The target was a PepSY domain-containing protein from Rhodobacterales: MLKRSVQILALATLIPVAALASSDKPSPDVEAKIRATLTEQGYEVRKVEKEDGEYEAYALKDGQKLEIYMNDKMEIIRIEED

The starting binder was a nanobody, numbered here sequentially along its chain: QVQLVESGGGLVQPGGSLRLSCAASGSISSIELMGWYRQAPGEQRESVASMTSTGGTYYADSVKGRFTISRDNAKNTVALQMNSLKPEDTAVYYCHAFILASGRWGNYWGQGTQVTVSS

Predicted structure:
Amino acid sequence: MLKRSVQILALATLIPVAALASSDKPSPDVEAKIRATLTEQGYEVRKVEKEDGEYEAYALKDGQKLEIYMNDKMEIIRIEED
Amino acid sequence: QVQLVESGGGLVQPGGSLRLSCAASGSISSIELMGWYRQAPGEQRESVASMTSTGGTYYADSVKGRFTISRDNAKNTVALQMNSLKPEDTAVYYCHAFILASGRWGNYWGQGTQVTVSS
């Protein structure tokens, strides 16, 4: 008899949340600074994520969806079209 | 149609200096970000330095203290002063800008200018 559900549960419970959760969400303080900085520059911030020491803000500018990459010093590294 | 044109690359000895320059031309409504990327053989293109329209700067850790970005918003130009150059700085350097043109924001790239640091 196949035990597919057990294999799926083990995979799901071990990977997504505990091991690397800090890399997916910024701290509330850093997120607030990113939102304030980008709002001052005319962006409408929708979401902020953390990845490998960088922060990715999903934002709108003039109705256009953008991805803004920043560091923890509130410096814009690059901007990409979504 | 927007065009970015770089100048200032070349061959220089370790410890030397170069200044890269880039001008954006064409039907441009606004430029939010201007900067420089580089790509060494076999490597991915990386952001080196950038400056927002309000003067905010970014520098890659490998160039901090040695490279200085400057921008003239009236002339739509950006420059990169590169001091204390190392062989590891050898790459094609690309001007980059995030530009509003024809009602749409987009990323624009220059043709690239070679910087070679070698004795």

The site lay mainly on the target's strands, around Lys61–Leu66 and Ile76–Glu81, where hydrophobic side chains sit among charged ones. The nanobody approached it with all three CDRs and a little framework. All structures and effects here were computed, by comparing predicted interfaces, and none was measured. Each design was built on the best so far, the incumbent, and judged against it.

The binder with Tyr58→Leu and Asn107→Gln was predicted to be a far weaker hit than the start. In CDR2, Tyr58 had rested on target Glu75 and Ile77; in CDR3, Asn107 had hydrogen-bonded to the backbone of target Ile79. The variant could not be placed reliably, and neither swap could be blamed alone.

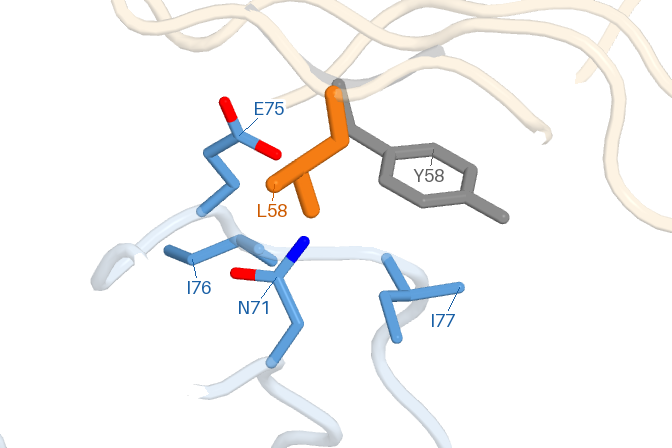
Tyr58→Leu overlaid on the earlier pose near target Glu75 and Ile77, with the old side chain gray, the new orange and target residues blue. Throughout, dashed lines are the polar contacts of just the one model drawn; the text follows the consensus of the predictions, so the two can differ.

Under Thr54→Asn and Leu100→Phe, predicted affinity went up. Position 54 in CDR2, previously without a steady partner, now brushed target Gln41. Phe100 in CDR3 lay against target Asp62, which leucine had only grazed, though binder Arg104 left target Gln64. The broader ring may have filled space better, but the credit could not be divided. Both swaps were carried forward.

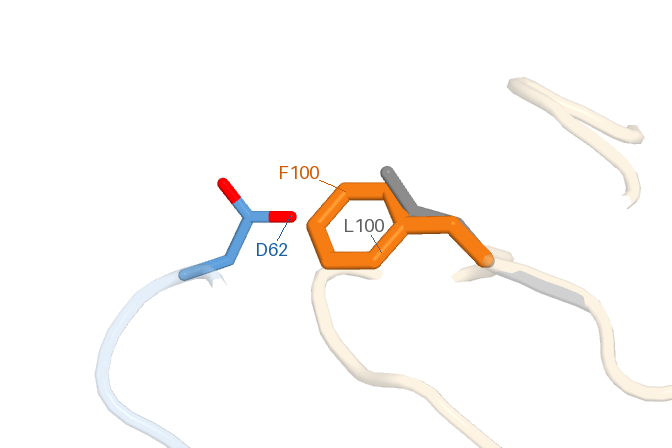
Leu100→Phe beside target Asp62, with the old binder overlaid on the new pose.

Against the target, the Trp105→Pro, Asn107→Asp variant was modelled to perform far worse than the incumbent. Trp105 in CDR3 had leaned on target Lys61 and hydrogen-bonded to Asp62 and, through its backbone, Gln64. No dependable pose emerged. Proline lacks a backbone NH, and aspartate cannot replace Asn107 as a side-chain donor, so either may have hurt.

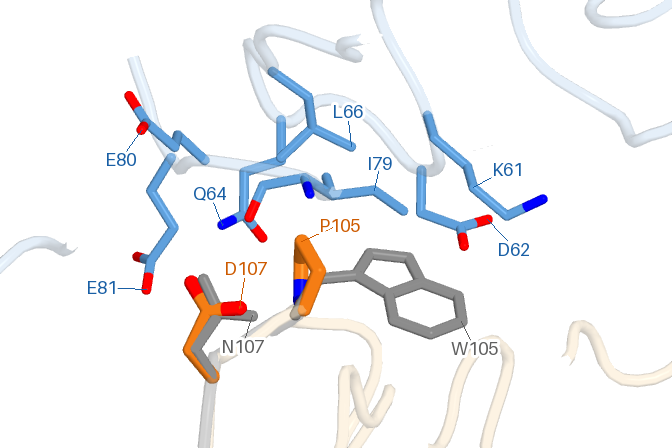
Trp105→Pro and Asn107→Asp overlaid on the earlier pose, near target Lys61, Asp62, Gln64 and Ile79.

The design with Ser50→Val and Trp105→Gly was a stronger predicted hit. Val50 in CDR2 gave up serine's hydrogen bond to the target Ile76 backbone and only skimmed Ile76 and Ile77, while binder Leu33 also left Ile76. Gly105 kept just the backbone bond to target Gln64. Meanwhile Glu32 in CDR1 gained a hydrogen bond to target Tyr43 and a salt bridge and packing with Lys61. Removing the indole may have opened Lys61 to it, though valine's share was unknown. This became the incumbent.

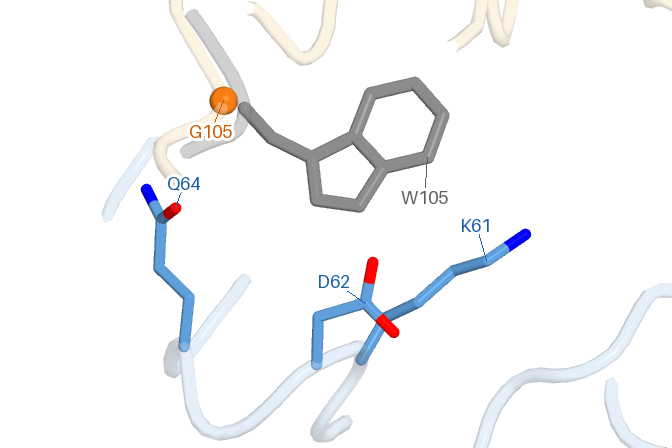
Trp105→Gly beside target Lys61, Asp62 and Gln64.

With Leu33→Tyr and Thr52→Gln, computed affinity fell sharply. Tyr33 in CDR1 kept leucine's contacts with target Arg78 and Ile79, reached Ile76 and bonded to the Ile79 backbone. Gln52 in CDR2 stayed against target Ile76 and added a bond to its backbone. But binder Glu32 shifted its packing from Lys61 to Ile79, and Asn107 lost a bond it had acquired to target Glu80. The larger side chains perhaps won local contacts at the expense of the overall fit.

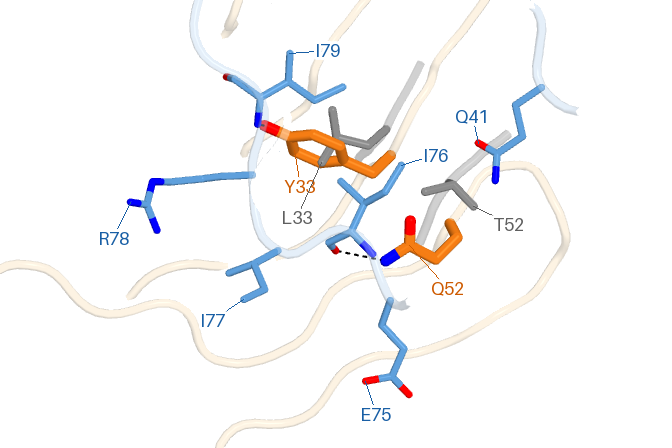
Leu33→Tyr and Thr52→Gln beside target Ile76, Arg78 and Ile79.

The Glu32→Trp, Arg104→His variant also performed far worse in the prediction, and its position on the target was uncertain. Glu32 had paired with target Lys61, and Arg104 in CDR3 with target Glu81. Neutral tryptophan and mostly uncharged histidine would sustain neither salt bridge, a plausible cause.

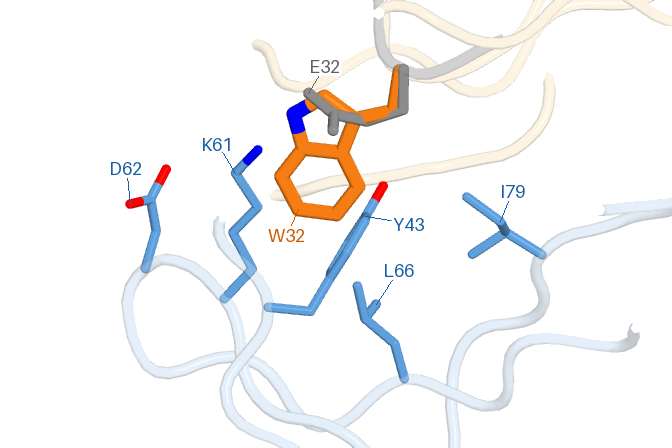
Glu32→Trp overlaid on the earlier pose, near target Tyr43 and Lys61.

The binder with Phe100→Ile and Gly105→Pro was a weaker predicted hit. Phe100 had by now settled against target Lys61; isoleucine instead met Gln64 and Leu66. Pro105 touched target Gln64 and Glu81 but lacked glycine's backbone bond. Binder Arg104 lost its salt bridge and Asn107 its bond to target Ile79, suggesting that CDR3 had been nudged out of place.

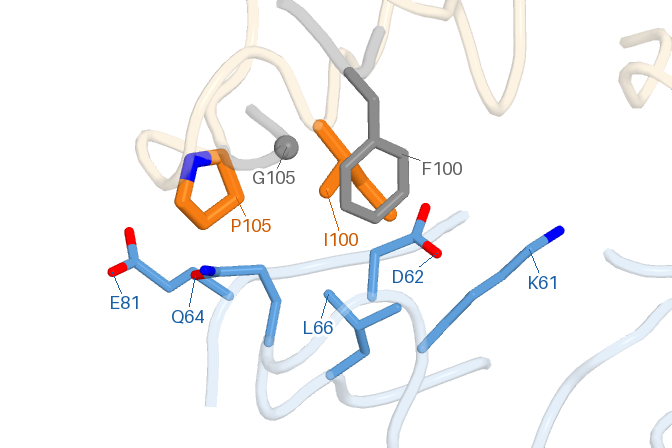
Phe100→Ile and Gly105→Pro among target Lys61, Gln64, Leu66 and Glu81.

Under Glu32→Asp and Asn54→Arg, predicted affinity dropped steeply. The shorter Asp32 kept the polar links to target Tyr43 and Lys61 but no longer packed along the lysine. Arg54 retained asparagine's contact with target Gln41 and formed a salt bridge with Glu40. The pose shifted, however, and binder Arg104 and Asn107 lost their links to Glu81 and Glu80. The new ion pair apparently did not repay that displacement.

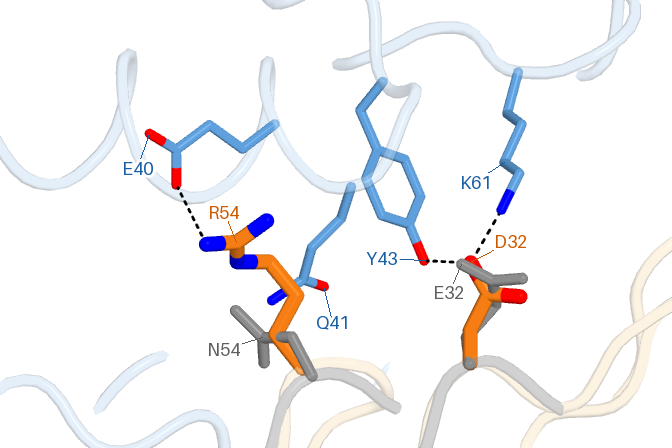
Glu32→Asp and Asn54→Arg near target Glu40, Gln41, Tyr43 and Lys61, with the old binder overlaid on the new pose.

The Val50→Asn, Phe100→His variant was computed to fare far worse than the incumbent. Asn50 replaced valine's light touch with a bond to the target Ile77 backbone, and His100 stayed against target Lys61. Yet binder Glu32 lost its Tyr43 bond and Lys61 packing, and Asn107 its Glu80 bond. Both swaps made hydrophobic positions polar, and the cost of shedding water may have outweighed the new bond.

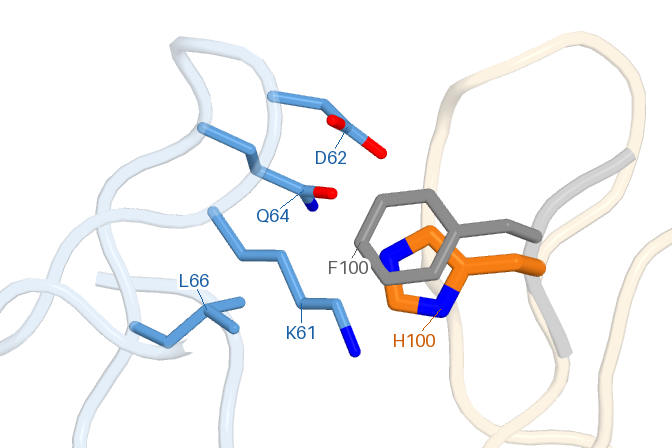
Phe100→His near target Lys61, Asp62, Gln64 and Leu66.

The design with Asn54→Ile and Gly105→Trp was a comparable predicted hit, and the incumbent stayed. Ile54 met target Gln41 much as asparagine had. The restored Trp105 regained target Lys61 and Asp62, while binder Glu32 and Phe100 stopped packing against Lys61, with Phe100 moving to Asp62. This looked like an exchange of contacts, and it cautioned against crediting glycine alone for the earlier gain.

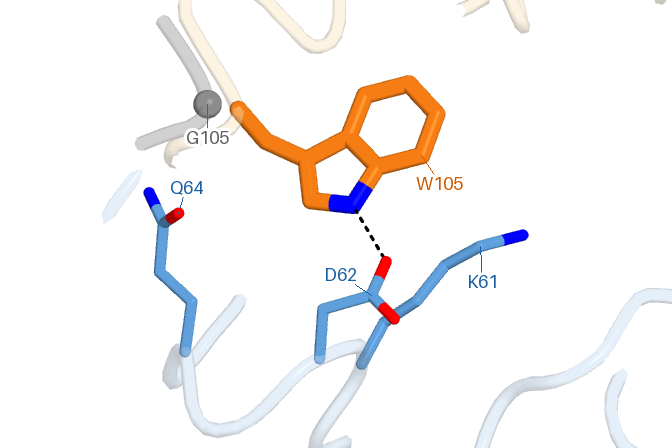
Gly105→Trp beside target Lys61, Asp62 and Gln64.

With Gly105→Phe alone, modelled affinity went down. The ring lay against target Lys61, Asp62 and Gln64, and the backbone bond survived. Like tryptophan, it displaced binder Glu32 and Phe100 from their packing on Lys61, but it offered no hydrogen bond to Asp62 in return, which may explain the loss.

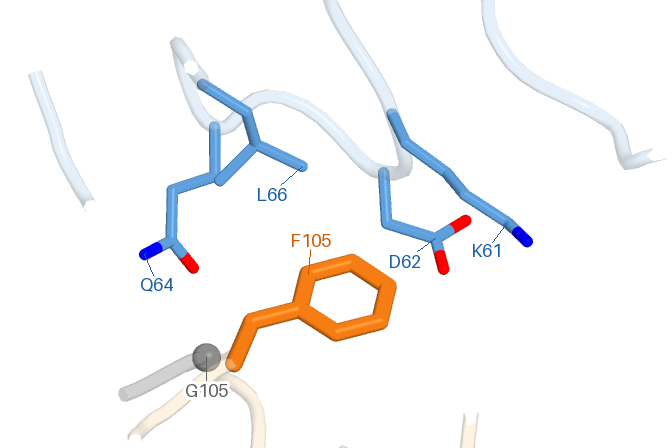
Gly105→Phe beside target Lys61, Asp62 and Gln64.

The Asn107→Arg variant was predicted to perform worse. Asparagine had bonded to target Glu80 and the Ile79 backbone. Arginine instead bonded to the target Gly42 backbone and formed a salt bridge with Glu44, in a different pose. The short amide thus seemed to help hold the binder in register along the strand.

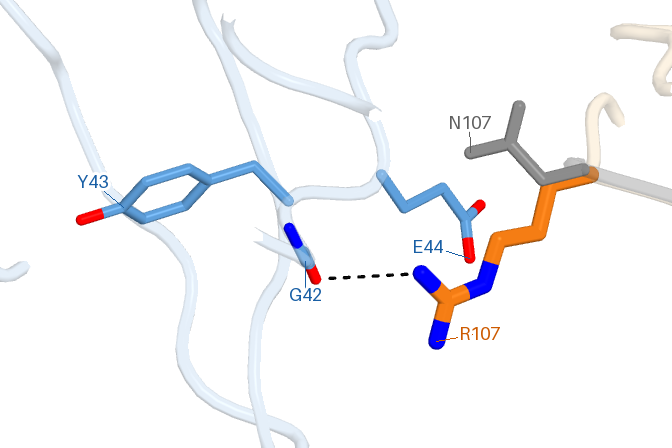
Asn107→Arg near target Gly42 and Glu44, with the old binder overlaid on the new pose.

The binder with Val50→Trp and Gly106→Lys was a far weaker predicted hit. Trp50 lost valine's slight contact with target Ile76 and Ile77 and found no steady partner. Lys106 in CDR3 only grazed target Glu81, as glycine had. These small contact changes did not explain so large a fall.

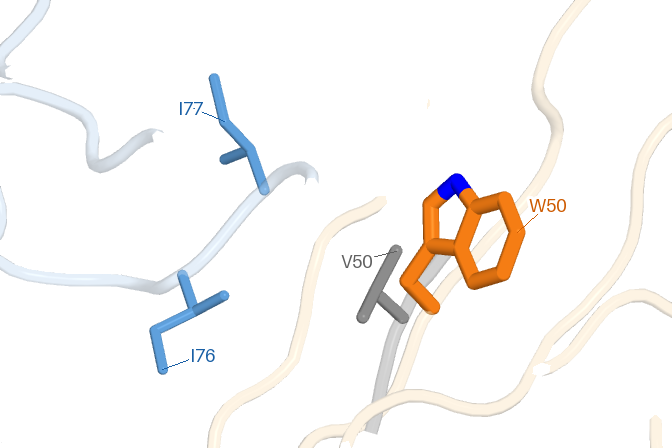
Val50→Trp near target Ile76 and Ile77.

Under Gly106→Lys alone, predicted affinity rose. Lysine now lay against target Glu81, while binder Phe98 gave up a contact there. A long, positive side chain plausibly suited this acidic end of the strand, although it formed no salt bridge. The swap was kept, and it pointed to Trp50, perhaps too bulky, as the source of the preceding loss.

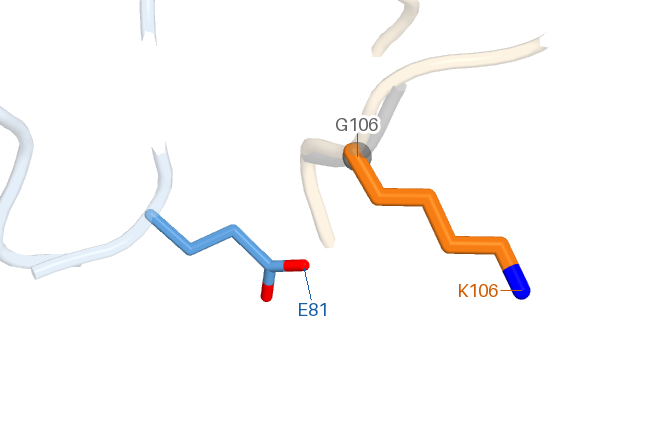
Gly106→Lys beside target Glu81.

Against the target, the Leu33→Ile, Phe98→Leu variant did far worse in the model. Ile33 still met target Arg78 and Ile79, and Leu98 in CDR3 still met Leu66 and Ile79. However, binder Arg104 and Lys106 both let go of Glu81, and Asn107 lost its Ile79 bond. The altered hydrophobic shapes may have seated CDR3 differently.

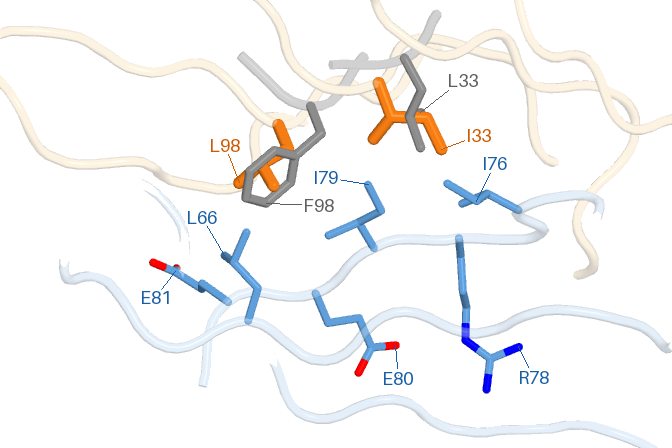
Leu33→Ile and Phe98→Leu near target Leu66, Arg78, Ile79 and Glu81.

The design with Tyr58→Gln and Phe98→Leu was a far weaker predicted hit and had no trustworthy pose. It removed the rings that had covered target Ile77 (Tyr58) and Leu66 and Ile79 (Phe98). Lost hydrophobic cover was a likely cause, though neither swap was tested alone.

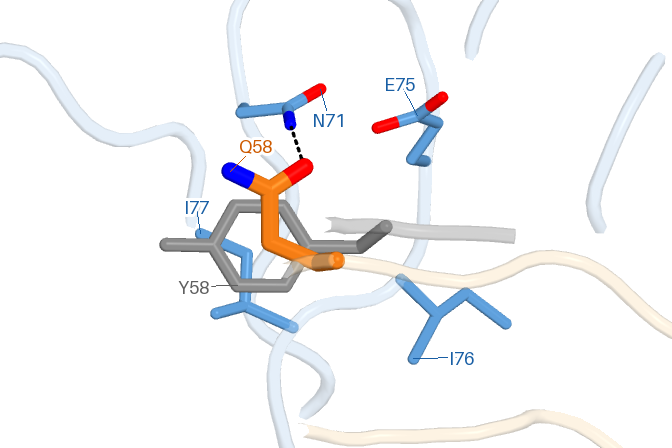
Tyr58→Gln overlaid on the earlier pose, near target Glu75 and Ile77.

The best design carried Ser50→Val, Thr54→Asn, Leu100→Phe, Trp105→Gly and Gly106→Lys. It was predicted to be far better than the start, with a confidently modelled interface: QVQLVESGGGLVQPGGSLRLSCAASGSISSIELMGWYRQAPGEQRESVAVMTSNGGTYYADSVKGRFTISRDNAKNTVALQMNSLKPEDTAVYYCHAFIFASGRGKNYWGQGTQVTVSS

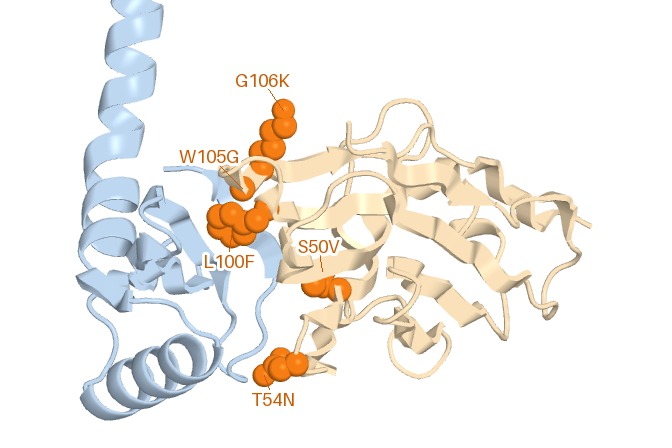
The final complex, with the target pale blue, the binder pale orange and the changed side chains as orange spheres.

The predictions favored a binder that covered the target's hydrophobic strand residues: Leu33 and Phe98 over Ile79, Phe98 over Leu66, aromatic Tyr58 over Ile77, and compact Thr52 against Ile76. Around that core, they favored acidic Glu32 and aromatic Phe100 at target Lys61, basic Arg104 and Lys106 at target Glu81, and the short amide of Asn107 bonding to target Ile79 and Glu80. Position 50 did best with small, nonpolar valine, and position 105 with glycine or tryptophan, both keeping the backbone bond to target Gln64. Much of this rested on paired swaps, so individual preferences remained tentative. The predictions argued against tryptophan at 50, proline or phenylalanine at 105, removing the rings at 58 and 98, and arginines whose new salt bridges came with a displaced pose.